# A minibinder at the surface of GsiA

The target was GsiA, the ATP-binding protein of a glutathione importer. Its binding site combined short helices and loops, with hydrophobic patches beside charged side chains, and the binder was a helical protein of 93 residues. Every structure and binding outcome described here was computed, and none was measured.

Target sequence: MTGAHRPLLSVRDLQVGFPVPTGRGRGVVRAVAGIDFDIHRGQTVSLVGESGSGKSTVANALLHLVEPTAGTVLLDGRDVTRVRGRELKALRRRIAMVFQDPFASLDPRQHVRRAVEEPLEVHGLGGDAQGRRRRVAELFDLVGLSGRFLDRYPHELSGGQRQRVCIARALAGEPDLVVLDEATASLDVSVQAQIMNLLNRLQGELGLTYLFIAHDLAVVEHMSDHVLVMYLGRLMESGDVRDLFGAPAHPYTRALTASAPSADPVAERRRRTAPLEGEVPSPLDPPSGCVFRTRCPWAAPECAGTVPPPVPPPGAHSPGHRAACLRLPAVHAADPPDRGGP

Starting binder: MKSNFERYLEIMYMNEYVEKIEELKKQLGPKGQLVIQLAEFLAMKMIRGETDLTVEEYRKEVNEFANEIMEERDPVVDELISIIAEALEELFN

At the start, the binder's first helix lay against the target's Phe18, Leu65 and Val66. Its third helix ran along the target stretch from Phe103 to Arg109, and its fourth helix also reached Arg109. Each round changed the running best and was compared with it.

## The Arg109 loop and the binder's amino terminus

Round 1 made the binder change Phe65Tyr, which seemed neutral for predicted binding. On the fourth helix, phenylalanine had rested against the target's Arg109, and tyrosine reached Pro108 as well. The shared aromatic ring probably did the same job in both. The starting design remained the running best.

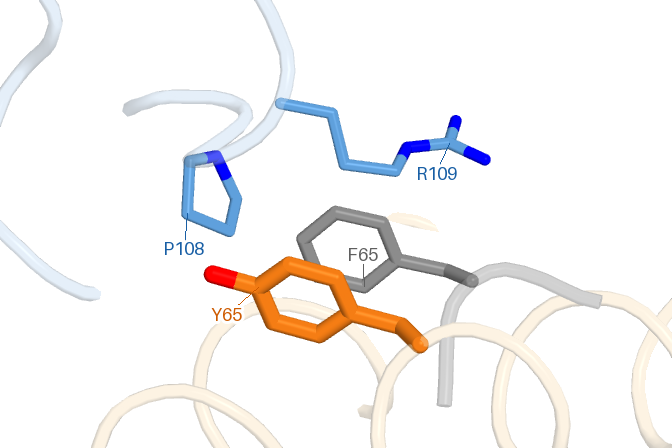
Phe65Tyr beside the target's Pro108 and Arg109, with the old side chain in gray, the new one in orange and target residues in blue. Here and below, any dashes link polar atoms that lie close in one sampled model; only those that persist from model to model count as bonds in the text.

In round 2, Lys2Leu left the binder about equally potent in the prediction. Lys2, in the binder's opening loop, had touched the target's Pro19 and sat near the like-charged Arg26. Leucine made no lasting contact, and the binder's Glu6 lost its packing against the target's Phe18. Relief of repulsion may have offset the lost packing. The change was not kept.

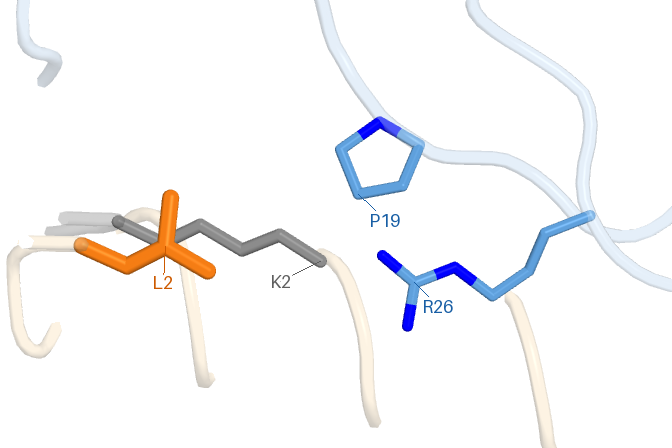
Lys2Leu with the target's Pro19 and Arg26.

The Phe41Ser variant of round 3 was predicted to lose a great deal of affinity. From the third helix, Phe41 had lain across the target's Ser105, Leu106 and Asp107. With serine there, the binder could not be placed reliably on the target. A small polar side chain cannot cover the surface that a phenyl ring does, so the ring was probably an anchor. Phe41 stayed.

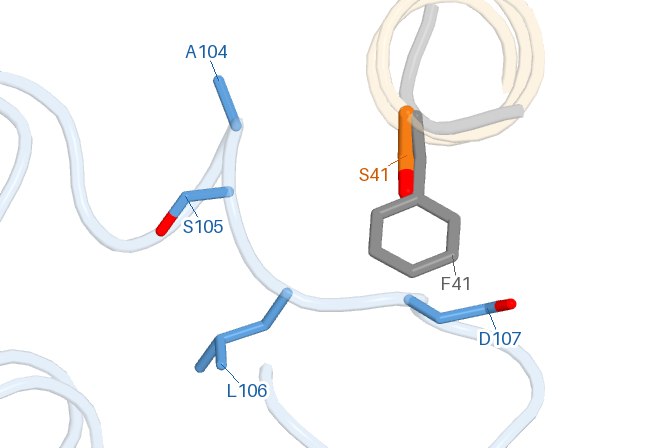
Phe41Ser with the target's Ala104, Ser105, Leu106 and Asp107.

## Around the target's Leu65 and Glu118

Under the paired changes of round 4, Glu6Gln and Arg48Met, modelled binding was better. On the first helix, Glu6 had packed against the target's Phe18 and Val66. Glutamine lay against Val66 and Glu67 and hydrogen-bonded to the backbone of Glu67, while its own backbone bonded to that of Leu65. The binder's Met1 also gained a backbone hydrogen bond to Glu67.

On the third helix, Arg48 had touched the target's Leu65 and Phe99, with a backbone hydrogen bond to Arg92. Methionine kept only the Leu65 contact, and the binder's Glu50 came near the target's like-charged Glu118. A neutral amide plausibly suited the acidic Glu67, and methionine the hydrophobic Leu65, but neither change was tested alone. Both entered the running best.

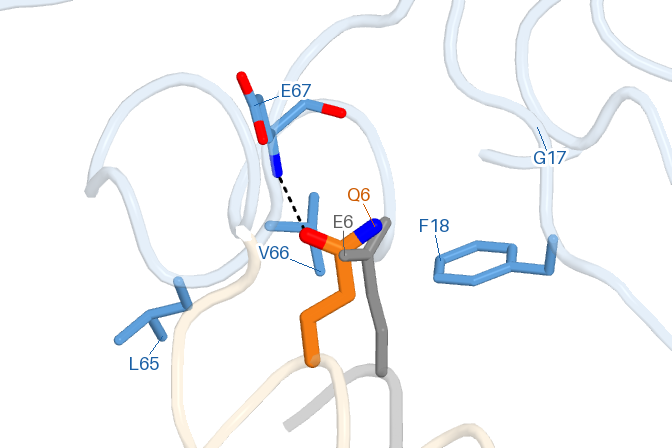
Glu6Gln with the target's Phe18, Leu65, Val66 and Glu67.

Introducing Lys45Tyr in round 5 sharply lowered predicted binding. Lys45, on the third helix, had formed a salt bridge with the target's Glu118, whereas the tyrosine variant had no dependable bound arrangement. The change both removed a charge and added a bulky ring, so poor fit may have mattered as much as the lost bridge, or more. It was discarded.

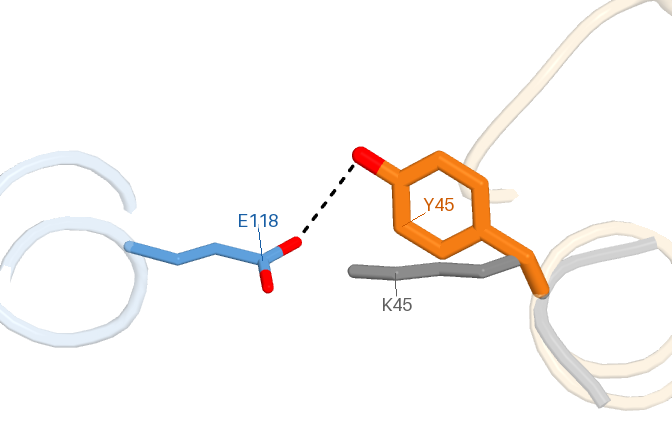
Lys45Tyr with the target's Glu118.

## The Pro108 patch and the binder's outlying helix

Judged against the running best, round 6's variant, Phe65Tyr with Glu90Ile, had a predicted hold that was neither firmer nor looser. Either ring at binder position 65 lay against the target's Pro108 and Arg109, and position 90, on the fifth helix, had no stable contact before or after. The bond from the binder's Met1 to the target's Glu67 disappeared at no evident cost. Neither change was retained.

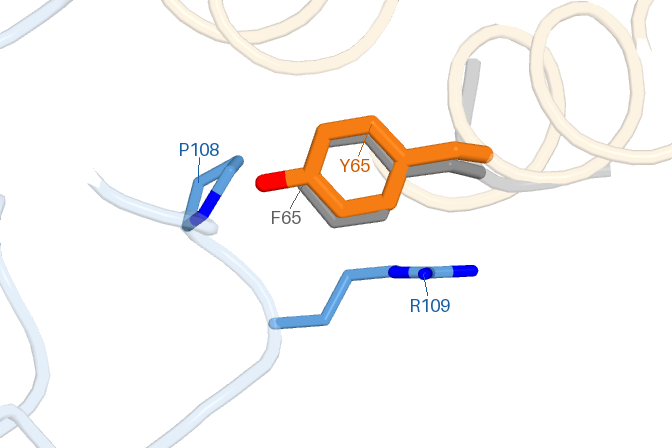
Phe65Tyr with the target's Pro108 and Arg109.

Round 7 tried Ser82Asp, which appeared to make no real difference to computed binding. Neither residue engaged the target from this fifth-helix position, so the added charge was probably too remote to matter. The running best stood.

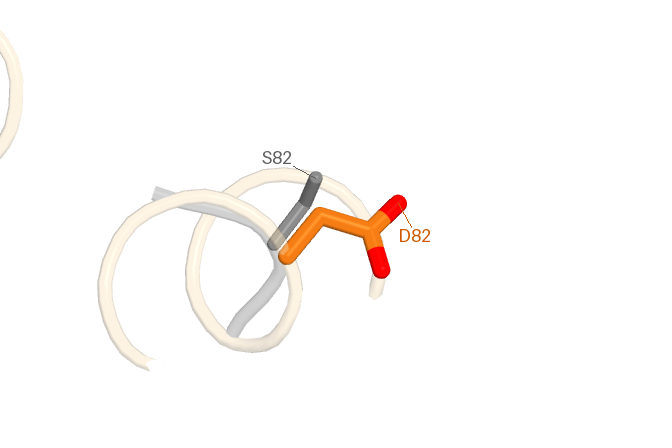
Ser82Asp, with no target residue near enough to show.

In round 8, Leu38Asn rendered the binder less potent in the prediction. Leu38, on the third helix, had nestled against the target's Pro108 and Arg109, and asparagine held neither. The binder also lost Leu34's contact with the target's His155 and Lys45's bridge to Glu118, although its Tyr13 now touched the target's Phe18. A proline ring and an arginine's hydrocarbon stem offer nonpolar surface, which probably suited leucine better than an amide. Leucine stayed.

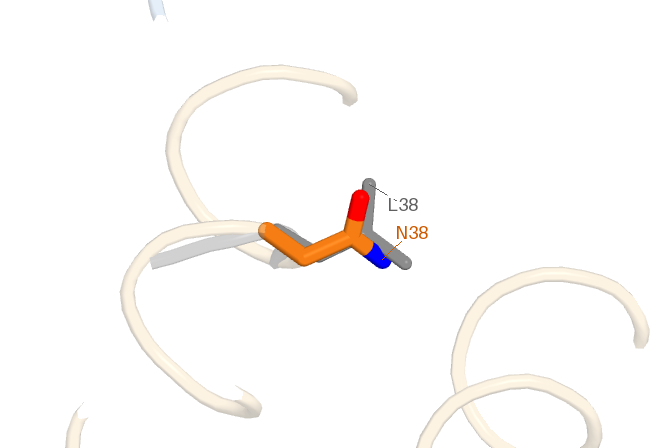
Leu38Asn, with the old binder laid onto the new pose and no target residue near enough to show.

## The loop after the binder's first helix

The Tyr13Gly variant of round 9 was predicted to gain a great deal of affinity. Tyr13 had only grazed the target's Pro21, and glycine made no lasting contact, but the binder shifted on the target. Its Asn4 now packed against the target's Phe99 and Asp101 and hydrogen-bonded to the Asp101 backbone. Meanwhile, the binder's Met1 let go of the target's Glu67, and its Ser3 and Phe5 left Leu65.

Contacts at position 13 did not explain the gain. Glycine removes bulk and permits unusual backbone angles, which may have let the first helix settle differently. This variant became the running best.

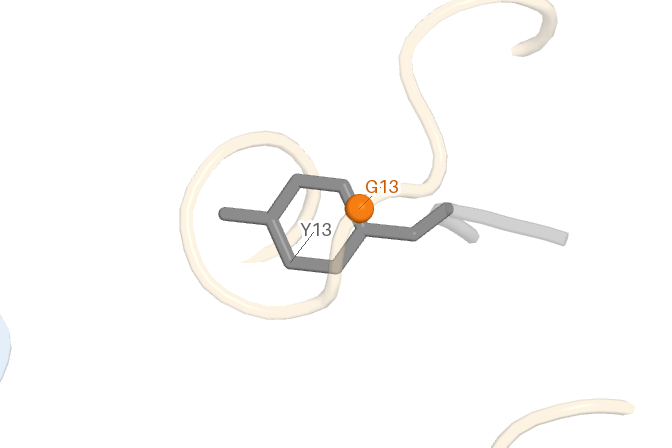
Tyr13Gly, with no target residue within drawing range.

## Along the binder's first and third helices

Under Gln37Ile and Lys45Asn, in round 10, predicted binding was essentially unaffected. On the third helix, Gln37 had hydrogen-bonded to the target backbone at Phe103 and Leu106 and packed against Phe103 and Pro108. Isoleucine kept only the packing, Asn45 lost the bridge to the target's Glu118, and the binder's Leu34 gained contact with Phe103. Hydrophobic packing may have compensated, but either way the salt bridge looked dispensable here. Neither change was kept.

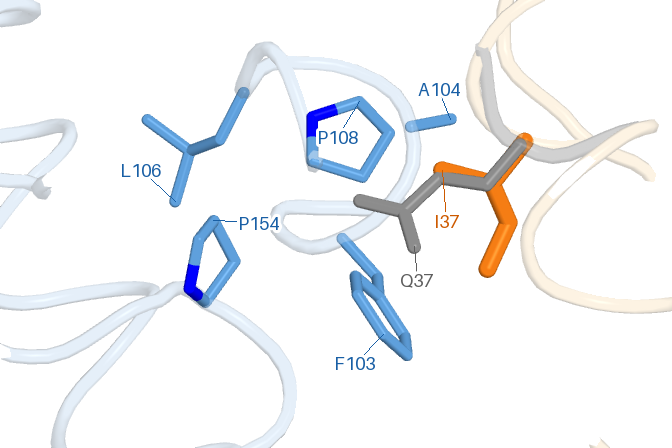
Gln37Ile with the target's Phe103, Ala104, Leu106, Pro108 and Pro154.

Introducing Arg7Asn in round 11 left modelled binding intact. From the first helix, Arg7 had hydrogen-bonded to the target's Ser56 and Gln100, leaned on Gln100 and formed a salt bridge with Asp181. Asparagine retained just the Gln100 hydrogen bond. The other interactions perhaps only repaid the cost of desolvating and ordering a long, charged side chain. The running best kept arginine.

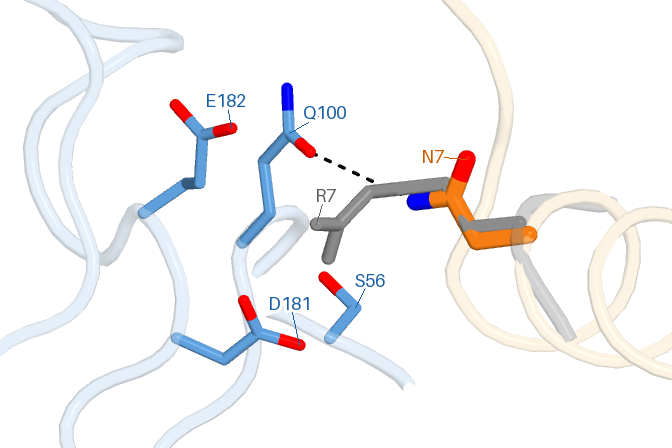
Arg7Asn with the target's Ser56, Gln100, Asp181 and Glu182.

Against the running best, round 12's variant, Leu42Pro with Ile47Leu, had a far looser predicted hold. Leu42 had only brushed the target's Arg109, and proline made no stable contact. Binder position 47 skimmed the target's Leu65 before and after, while the binder's Asn4 lost its packing against the target's Asp101. Proline lacks a backbone amide hydrogen and may have distorted the third helix, although its effect was not isolated. Both changes were dropped.

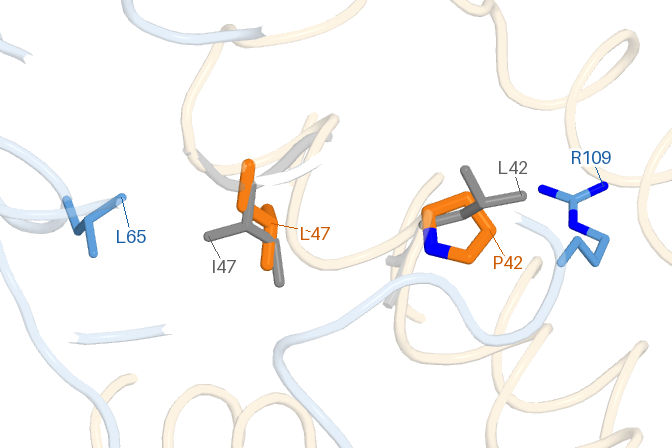
Ile47Leu and Leu42Pro with the target's Leu65 and Arg109.

## The binder's amino terminus and the target from Phe99 to Arg109

Round 13 tested Lys2Ile, which seemed neutral for predicted binding. By then Lys2 had no lasting target contact, and isoleucine found none either. As with leucine earlier, a hydrophobic residue apparently offered no net benefit here, and lysine stayed.

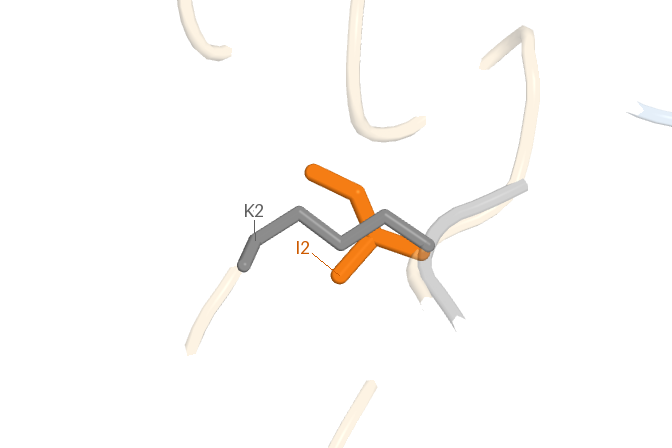
Lys2Ile, with no target residue close enough to draw.

In round 14, Phe65Tyr again left the binder about equally potent in the prediction. Both rings rested against the target's Pro108 and Arg109, suggesting that the hydroxyl added little in the shifted pose too. Phenylalanine was retained.

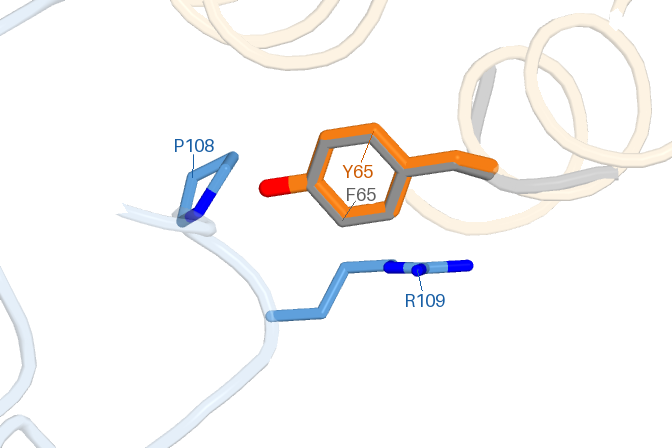
Phe65Tyr next to the target's Pro108 and Arg109.

The variant with Asn4Leu and Gln37Trp, in round 15, was predicted to lose affinity. Asn4 had packed against the target's Phe99 and Asp101 and hydrogen-bonded to Ser105 and the Asp101 backbone. Leucine touched Phe99 and Ala104 and bonded to Asp101 only through its own backbone. Trp37 preserved glutamine's contacts and also reached the target's Pro154 and His155. Elsewhere, the binder's Arg7 lost the target's Gln100, and its Met44 lost Phe99. Removing the small amide, accommodating the large indole, or both could have been responsible. Neither change was adopted.

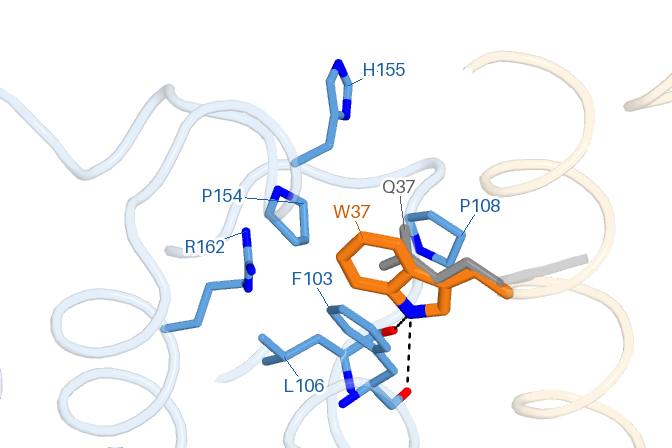
Gln37Trp with the target's Phe103, Leu106, Pro108, Pro154, His155 and Arg162.

## The whole interface

The best design overall came from round 9 and carried Glu6Gln, Tyr13Gly and Arg48Met. It was predicted to bind far better than the start, and its interface was modelled with confidence.

Final binder: MKSNFQRYLEIMGMNEYVEKIEELKKQLGPKGQLVIQLAEFLAMKMIMGETDLTVEEYRKEVNEFANEIMEERDPVVDELISIIAEALEELFN

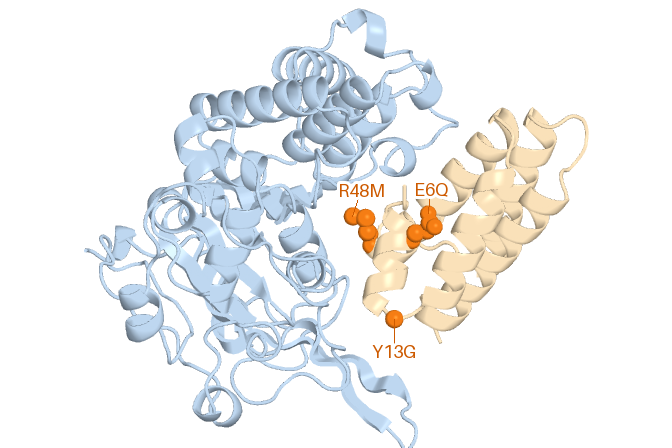
The final complex, with the target in pale blue, the binder in pale orange and side chains that differ from the start as orange spheres.

The predictions favored an unbroken third helix with an aromatic ring at binder position 41, against the target's Ser105 to Asp107, and a hydrophobic side chain at 38, against Pro108 and Arg109. Nearby, the binder's Glu61 paired with Arg109, and position 65 accepted phenylalanine or tyrosine. The binder's Met44 and Met48 covered the target's Phe99, with Met48 also reaching Leu65. The predictions also favored glycine at binder position 13, in a pose that set the small, polar Asn4 beside the target's Asp101 and Ser105.

Binder positions 2, 7, 82 and 90 tolerated the substitutions tried, as did 37 and 45 when changed together to isoleucine and asparagine. The predictions argued against small polar residues at 38 or 41, tyrosine at 45, proline at 42 together with leucine at 47, and leucine at 4 together with tryptophan at 37.